# Side-chain swaps in a nanobody against a GIY-YIG domain protein

The target was a GIY-YIG domain-containing protein from the Asgard group: MYFVYIIETEDGTYYTGMTNDLARRFQEHLSGNSKSAAYLKMHKPEYVVYMTECSTRADAMCLEQQLKKDYNLKMERIGPRRDIREVIDTELSYR

The starting binder was a nanobody: EVQLVESGGRLVRTGGSLRLSCAASGLTDSVGNTSWFRQAPGKEREVVADITRSGRFTWHADFVKGRFTISRDNAKNTVYLQMNSLKPEDTAVYYCARLTIVDGIVYTHWGQGTQVTVSS

This is the structural model for those sequences.
């Protein structure tokens, strides 16, 4: 299971990423340590505004690249805010 | 090829309830969020709710929180929007949409839309 996601930062910018371990990756992003994405060290993550599940890594990589490249696709998919901590808690409860 | 067919839209009174359905056919790739959007006359289309393929994660727009609930039945390949405590401002054409990936190309599939009209 792979996830493709868009995070909204405290300063209102967007970061697109993917992972096969959602809770671990979001905890890394929240920590702001060396494992966090460079962008999210400077722009603090606050909300998840999009997330989808992909069964293959190839599909996840493809969708991530398109969301980074295609502004119109990204804006079409950005939806309601959900606190990144709530998303982590939801994922951990399914384990 | 994935095709989406919405149903269930009709005229209802303020305070009433409706359940919309989005039936999918023509299974292709496994990328699987289904979204409900709406568009009222003279307004831009807006996202109402979203659900992951597994159903583990759902999102609802703030203007429908507590009133609308997205859900799915994977055995039927159908996504639902339960709409309670309807208001006149909920009057719109409701669309479902889904992303697919075929040979590395991302496609957005839209249903035809279903009209919801909420009378005072």

The site ran from the target's Met51–Cys54 strand onto neighbouring helices. The binder's CDR1 lay along that strand, CDR2 reached target Glu53, Arg82 and a patch around Leu22 and Val87, and CDR3 rested around target Leu63 and Arg77. Numbering is sequential along each chain and follows no antibody scheme.

All structures and binding outcomes here were predicted by a model, not measured. Each round modified the reference, the best design up to that point.

## 1. Positions 30, 55, 56 and 99

Swapping Ser30 to Ala, Gly55 to Arg, Arg56 to Phe and Leu99 to Val was predicted to diminish binding sharply. No reliable pose emerged. Losing Ser30's hydrogen bond to target Ser55 and Arg56's salt bridge to target Glu91 may have contributed.

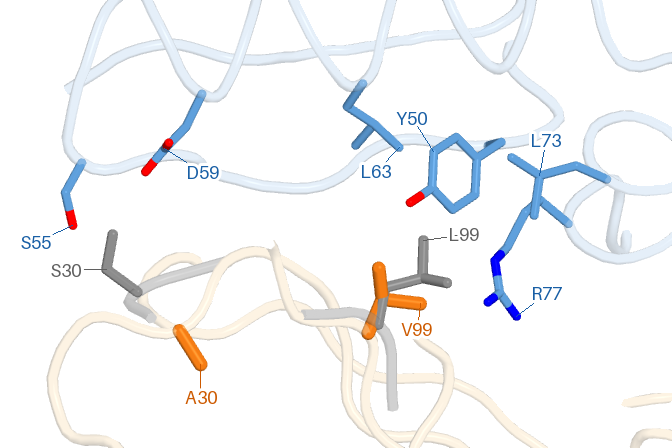
Ser30 to Ala and Leu99 to Val near target Ser55, Leu63 and Arg77, with old side chains gray, new ones orange and target residues blue. Dashes in these pictures mark polar contacts in a single prediction; the description keeps to bonds found in a majority of the models.

## 2. Positions 33 and 99

With Asn33 to His and Leu99 to Ile, the modelled interaction got weaker. Histidine touched target Tyr50 and Thr52 but lacked asparagine's hydrogen bonds to Thr52 and the Met51 backbone. Isoleucine traded target Leu63 for Tyr50.

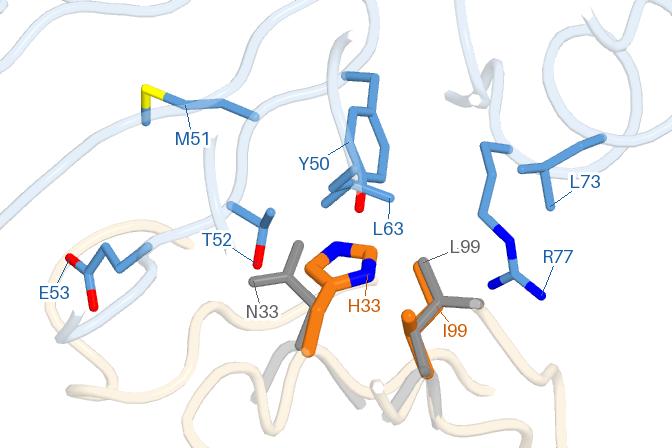
Asn33 to His and Leu99 to Ile beside target Tyr50, Thr52 and Arg77.

## 3. Position 58

Thr58 to Tyr left predicted binding about the same, and the reference stood. Both residues bonded to target Arg82 through their backbone, which probably made the side chain unimportant.

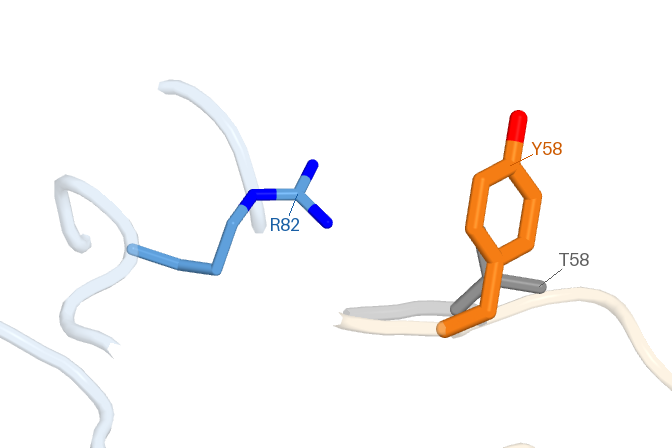
Thr58 to Tyr beside target Arg82.

## 4. Positions 59 and 108

For Trp59 to Tyr with Thr108 to Tyr, the predicted effect was strongly negative. Tyr59 still met target Met51, Pro80 and Arg82, with a smaller ring. Tyr108 hydrogen-bonded to target Arg77, which lost contact with binder Leu99. Either swap could have been responsible.

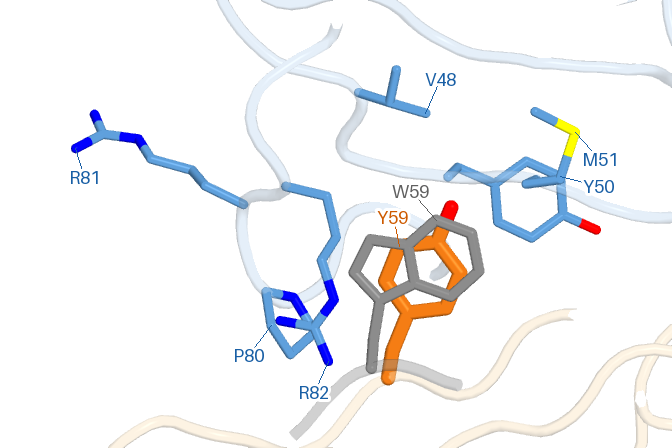
Trp59 to Tyr among target Met51, Pro80 and Arg82.

## 5. Positions 33 and 108

Asn33 to Gln and Thr108 to Asp were predicted to boost binding, and both entered the reference. The local contacts did not explain this: Gln33 lost the hydrogen bonds to the target strand, and Asp108 sat near the like-charged target Glu76. Elsewhere, binder Val31 gained target Thr52, and binder Val47 gained target Gly79 and Pro80, perhaps compensating.

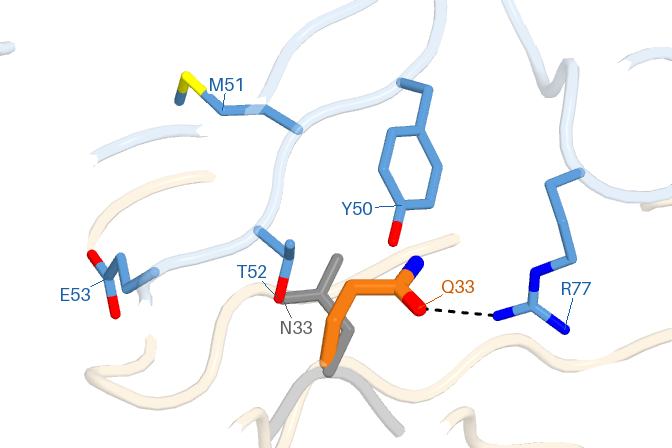
Asn33 to Gln beside target Met51 and Thr52.

## 6. Position 98

Arg98 to Asp made the design less likely to bind, by the model. Both residues only grazed target Arg77, so the contacts offered no explanation.

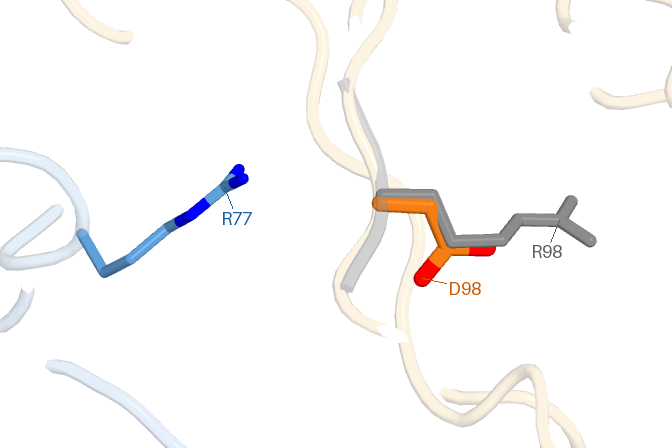
Arg98 to Asp near target Arg77.

## 7. Positions 54 and 104

Ser54 to Lys with Gly104 to Ser was expected to give a much weaker binder, and its placement was uncertain. Ser54 had held target Glu53 through both backbone and hydroxyl, an arrangement a long lysine might not reproduce. Gly104 had only brushed target Cys62.

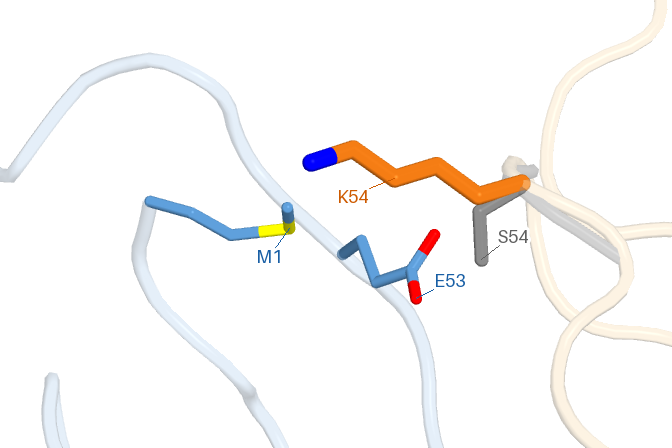
Ser54 to Lys, overlaid on the earlier pose, near target Met1 and Glu53.

## 8. Positions 33, 56, 57 and 58

Together, Gln33 to Asn, Arg56 to Val, Phe57 to Tyr and Thr58 to Arg weakened the modelled interaction. Asn33 recovered its bonds to the target strand, but Val56 gave up the salt bridge to target Glu91. Tyr57 hydrogen-bonded to that glutamate while losing target Val87, possibly a poor trade in a largely nonpolar patch.

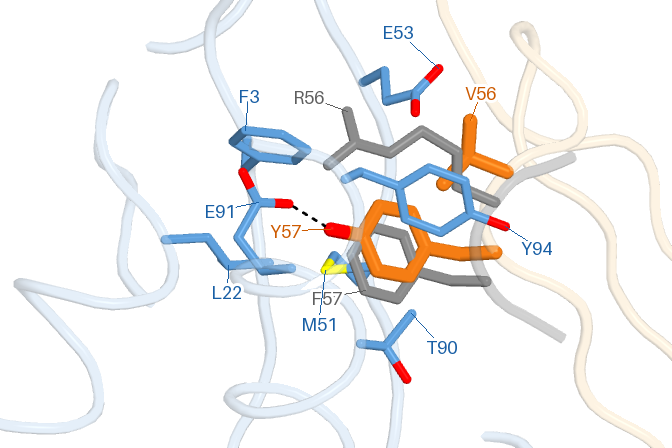
Phe57 to Tyr and Arg56 to Val near target Leu22, Glu91 and Tyr94.

## 9. Position 56

Arg56 to Tyr had a positive predicted effect and was carried forward. Tyrosine stayed against target Tyr94 without the salt bridge to Glu91, while binder Thr52 gained a hydrogen bond to target Glu53. An aromatic neighbour may have suited Tyr94 better than a flexible, charged one.

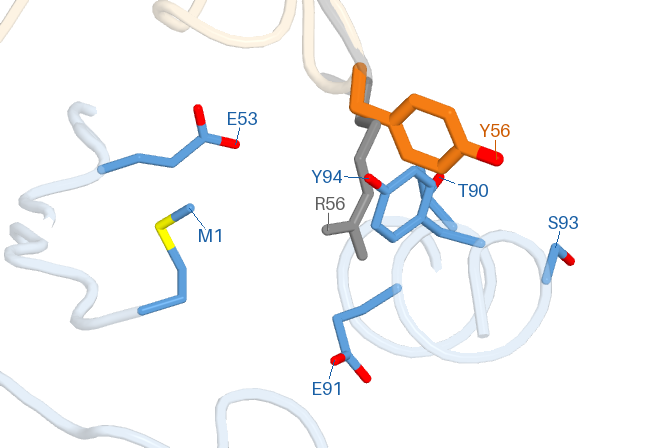
Arg56 to Tyr beside target Glu91 and Tyr94.

## 10. Positions 52, 53, 56 and 106

After Thr52 to Gly, Arg53 to Gly, Tyr56 to Trp and Val106 to Gly, the model found binding far less likely and settled on no dependable pose. The glycines removed side chains that had touched target Met51, Glu53, Leu63 and Gln66, and may also have loosened the loops.

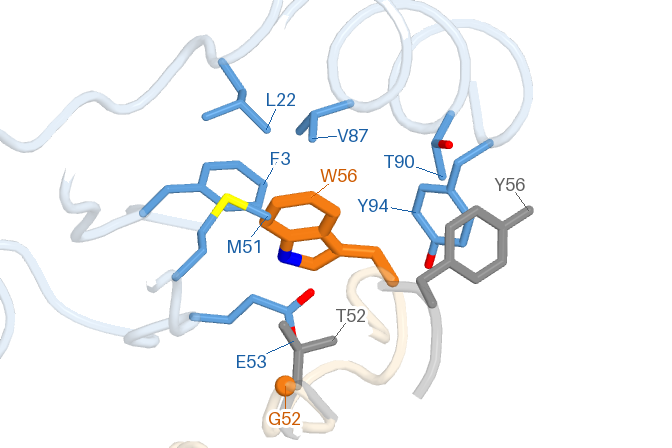
Tyr56 to Trp and Thr52 to Gly, overlaid on the earlier pose, near target Met51, Glu53 and Tyr94.

## 11. Position 101

Ile101 to Tyr was predicted to diminish binding greatly. Isoleucine had rested on target Asp59, whereas the variant could not be placed with confidence. Perhaps this reference could not accommodate the larger ring.

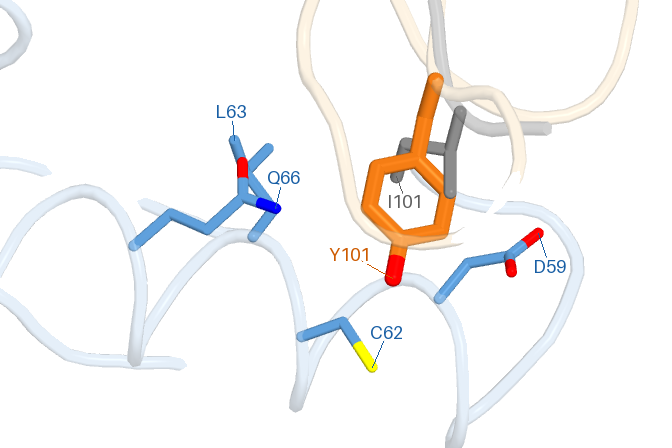
Ile101 to Tyr near target Asp59, Cys62, Leu63 and Gln66.

## 12. Positions 54, 59, 98 and 106

Combining Ser54 to Arg, Trp59 to Tyr, Arg98 to Tyr and Val106 to Ile made the modelled interaction much weaker. Arg54 formed salt bridges with target Glu53 and Glu91, but Tyr59 lost target Val48 and Met51, and binder Val47 and Leu99 also shed contacts. The new charge pairs may have been worth less than the lost packing.

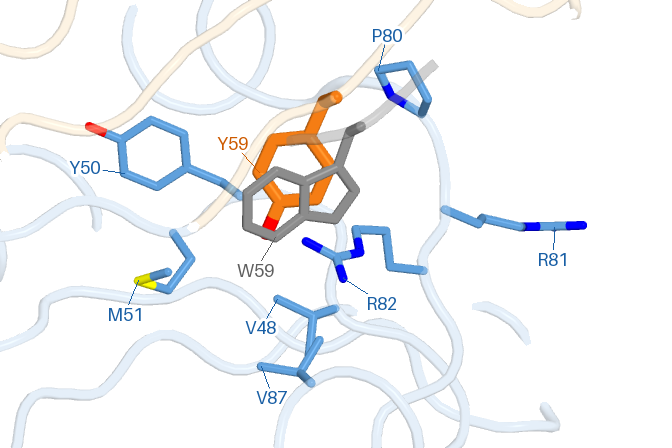
Trp59 to Tyr near target Val48, Met51, Pro80 and Arg82.

## 13. Positions 52 and 57

Thr52 to Tyr and Phe57 to Lys had a large negative predicted effect. Lysine paired with target Glu53 and Glu91 but abandoned Leu22, Met51 and Val87, a nonpolar surface ill suited to a charge. Tyr52 hydrogen-bonded to target Arg82 instead of Glu53.

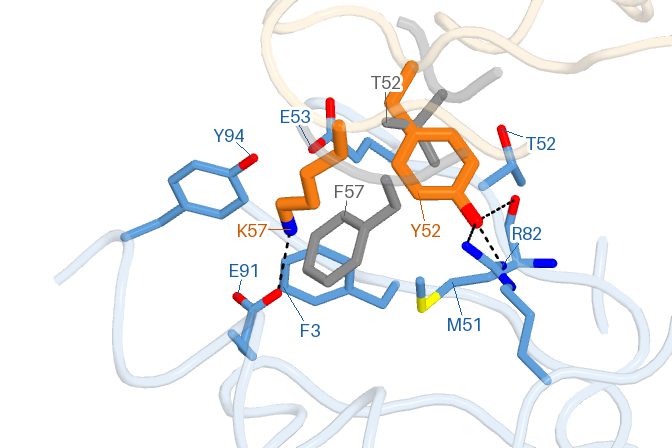
Phe57 to Lys and Thr52 to Tyr near target Glu53, Arg82 and Glu91.

## 14. Positions 29, 58, 99 and 101

With Asp29 to Ser, Thr58 to Ala, Leu99 to Glu and Ile101 to Tyr, the design was expected to be a stronger binder and became the reference. The pose shifted. Where leucine had simply leaned on target Arg77, Glu99 formed a salt bridge with it and hydrogen-bonded to target Tyr50 and Thr52. Tyr101 lay across target Cys62, Leu63 and Gln66, hydrogen-bonding to the last. Ala58's backbone bonded to target Tyr94 instead of Arg82, and position 29 still had no lasting contact.

Tyr101 alone had been strongly disfavoured in round 11, so its fit probably depended on the accompanying swaps and the new pose. No single swap could be credited.

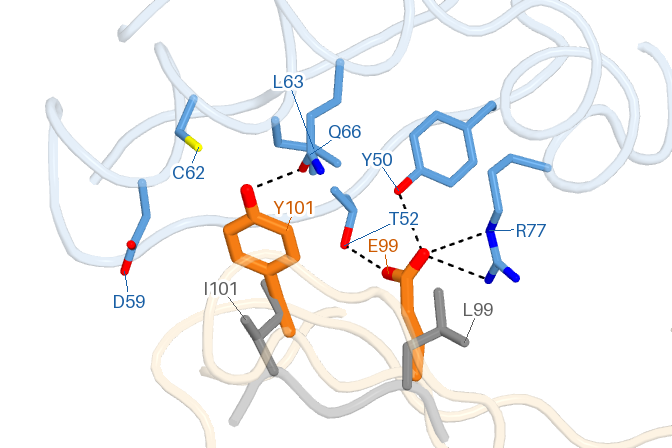
Leu99 to Glu and Ile101 to Tyr near target Tyr50, Gln66 and Arg77, with the old binder overlaid on the new pose.

## 15. Positions 32 and 101

Gly32 to Lys and Tyr101 to Phe left the design much less likely to bind, by the model. Lys32 touched target Cys54 but lost glycine's backbone bonds to target Thr52 and Glu53, and binder Ser30 lost bonds too. Phe101, lacking the hydroxyl, no longer bonded to target Gln66.

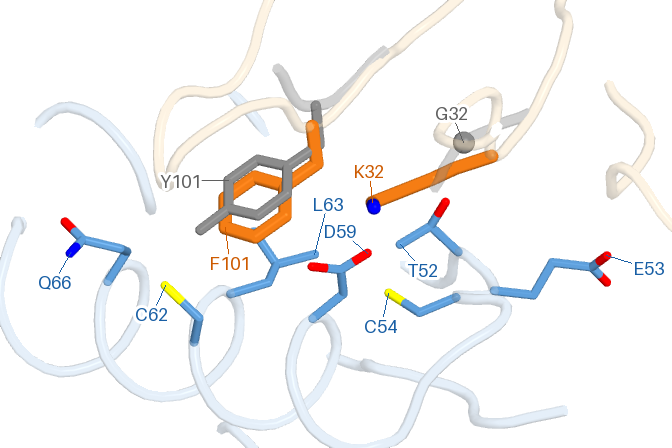
Tyr101 to Phe and Gly32 to Lys near target Glu53, Cys54 and Gln66.

## 16. Positions 33, 56, 58 and 99

Gln33 to Asn, Tyr56 to Val, Ala58 to Arg and Glu99 to Leu were predicted to diminish binding severely. In a shifted pose, Leu99 could not replace glutamate's polar bonds, and Val56 lost tyrosine's contacts, by then with target Met1, Phe3 and Glu91. Asn33's restored bonds to the target strand apparently did not compensate.

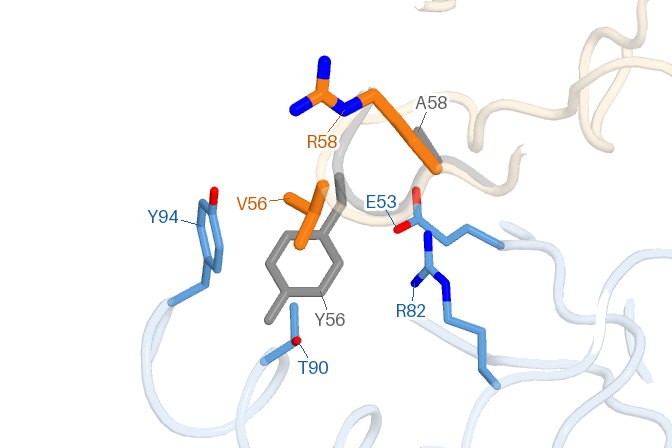
Tyr56 to Val and Ala58 to Arg near target Arg82 and Tyr94, with the old binder overlaid on the new pose.

## 17. Positions 32, 54, 57 and 108

The predicted effect of Gly32 to Phe, Ser54 to Asp, Phe57 to Val and Asp108 to Glu was heavily negative, with no trustworthy pose. Plausible causes included crowding of the target strand by Phe32, repulsion between Asp54 and target Glu53, and poor coverage of the nonpolar patch by Val57.

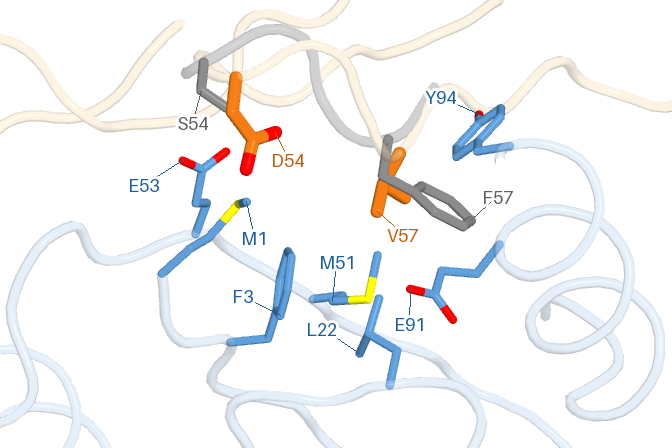
Phe57 to Val and Ser54 to Asp, overlaid on the earlier pose, near target Leu22, Met51 and Glu53.

## 18. Position 30

Ser30 to Leu made the modelled interaction far weaker. Serine had bonded to target Asp59 through its hydroxyl and to target Ser55 through its backbone, while leucine found no stable partner. Binder Val31 and Gly32 also lost contacts, suggesting that the serine pinned this stretch of CDR1.

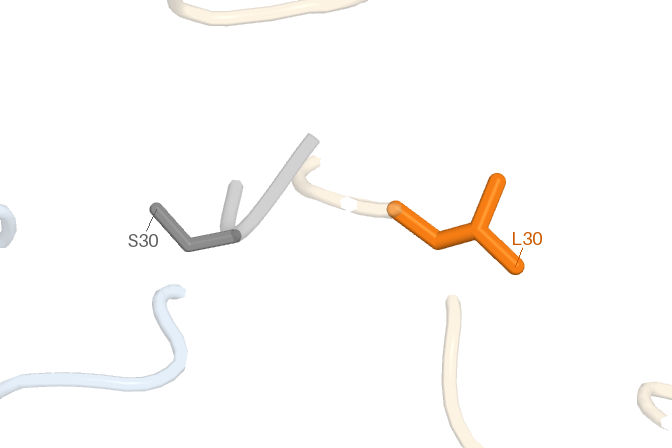
Ser30 to Leu, with the old binder overlaid on the new pose and no target residue close enough to draw.

## 19. Positions 99 and 101

Glu99 to Leu with Tyr101 to Val was expected to yield a far weaker binder. The pose moved, and both residues still touched the target, but without the bonds to its Tyr50, Thr52, Arg77 and Gln66. Nonpolar contact seemed a poor substitute.

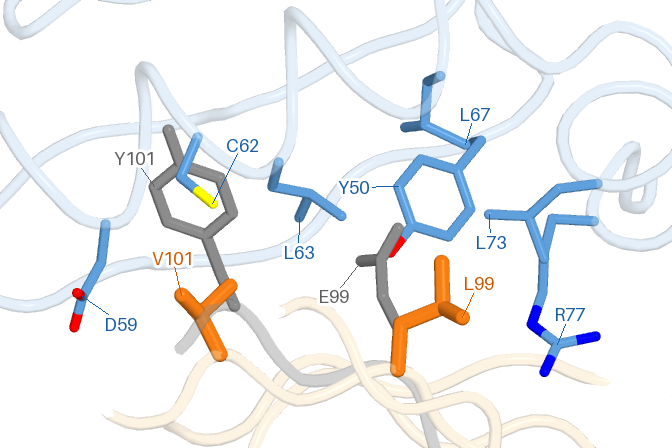
Glu99 to Leu and Tyr101 to Val near target Tyr50, Cys62 and Arg77, with the old binder overlaid on the new pose.

## The final design and what the target favours

The best design came from round 14 and was predicted to bind far better than the start. It carried the new residues Ser29, Gln33, Tyr56, Ala58, Glu99, Tyr101 and Asp108.

Its sequence was: EVQLVESGGRLVRTGGSLRLSCAASGLTSSVGQTSWFRQAPGKEREVVADITRSGYFAWHADFVKGRFTISRDNAKNTVYLQMNSLKPEDTAVYYCARETYVDGIVYDHWGQGTQVTVSS

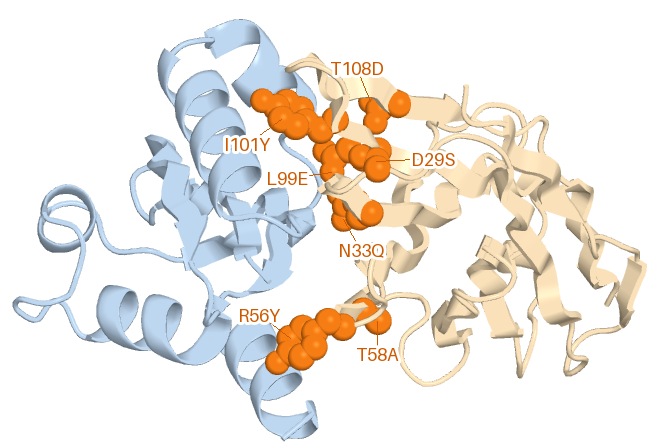
The final complex, with the target pale blue, the binder pale orange and side chains that differ from the start as orange spheres.

In CDR1, the predictions favoured small residues: a hydroxyl at 30 for target Asp59, and glycine at 32, whose backbone paired with the target strand. In CDR2, they favoured short polar side chains at 52 and 54 around target Glu53, and aromatics beyond. Tyr56 met target Phe3 and Glu91, Phe57 covered target Leu22, Met51 and Val87, and Trp59 lay on target Pro80 and Arg82. In CDR3, they favoured Glu99 and Tyr101 together, with Glu99 and Asp108 both pairing with target Arg77 and the tyrosine bonding to target Gln66.

The predictions argued against bulk at binder positions 30 and 32, charge at 54 or 57, a smaller ring at 59, and a return to leucine at 99. Most of these were tested only in combination, so they remained less certain than the preference for serine over leucine at 30.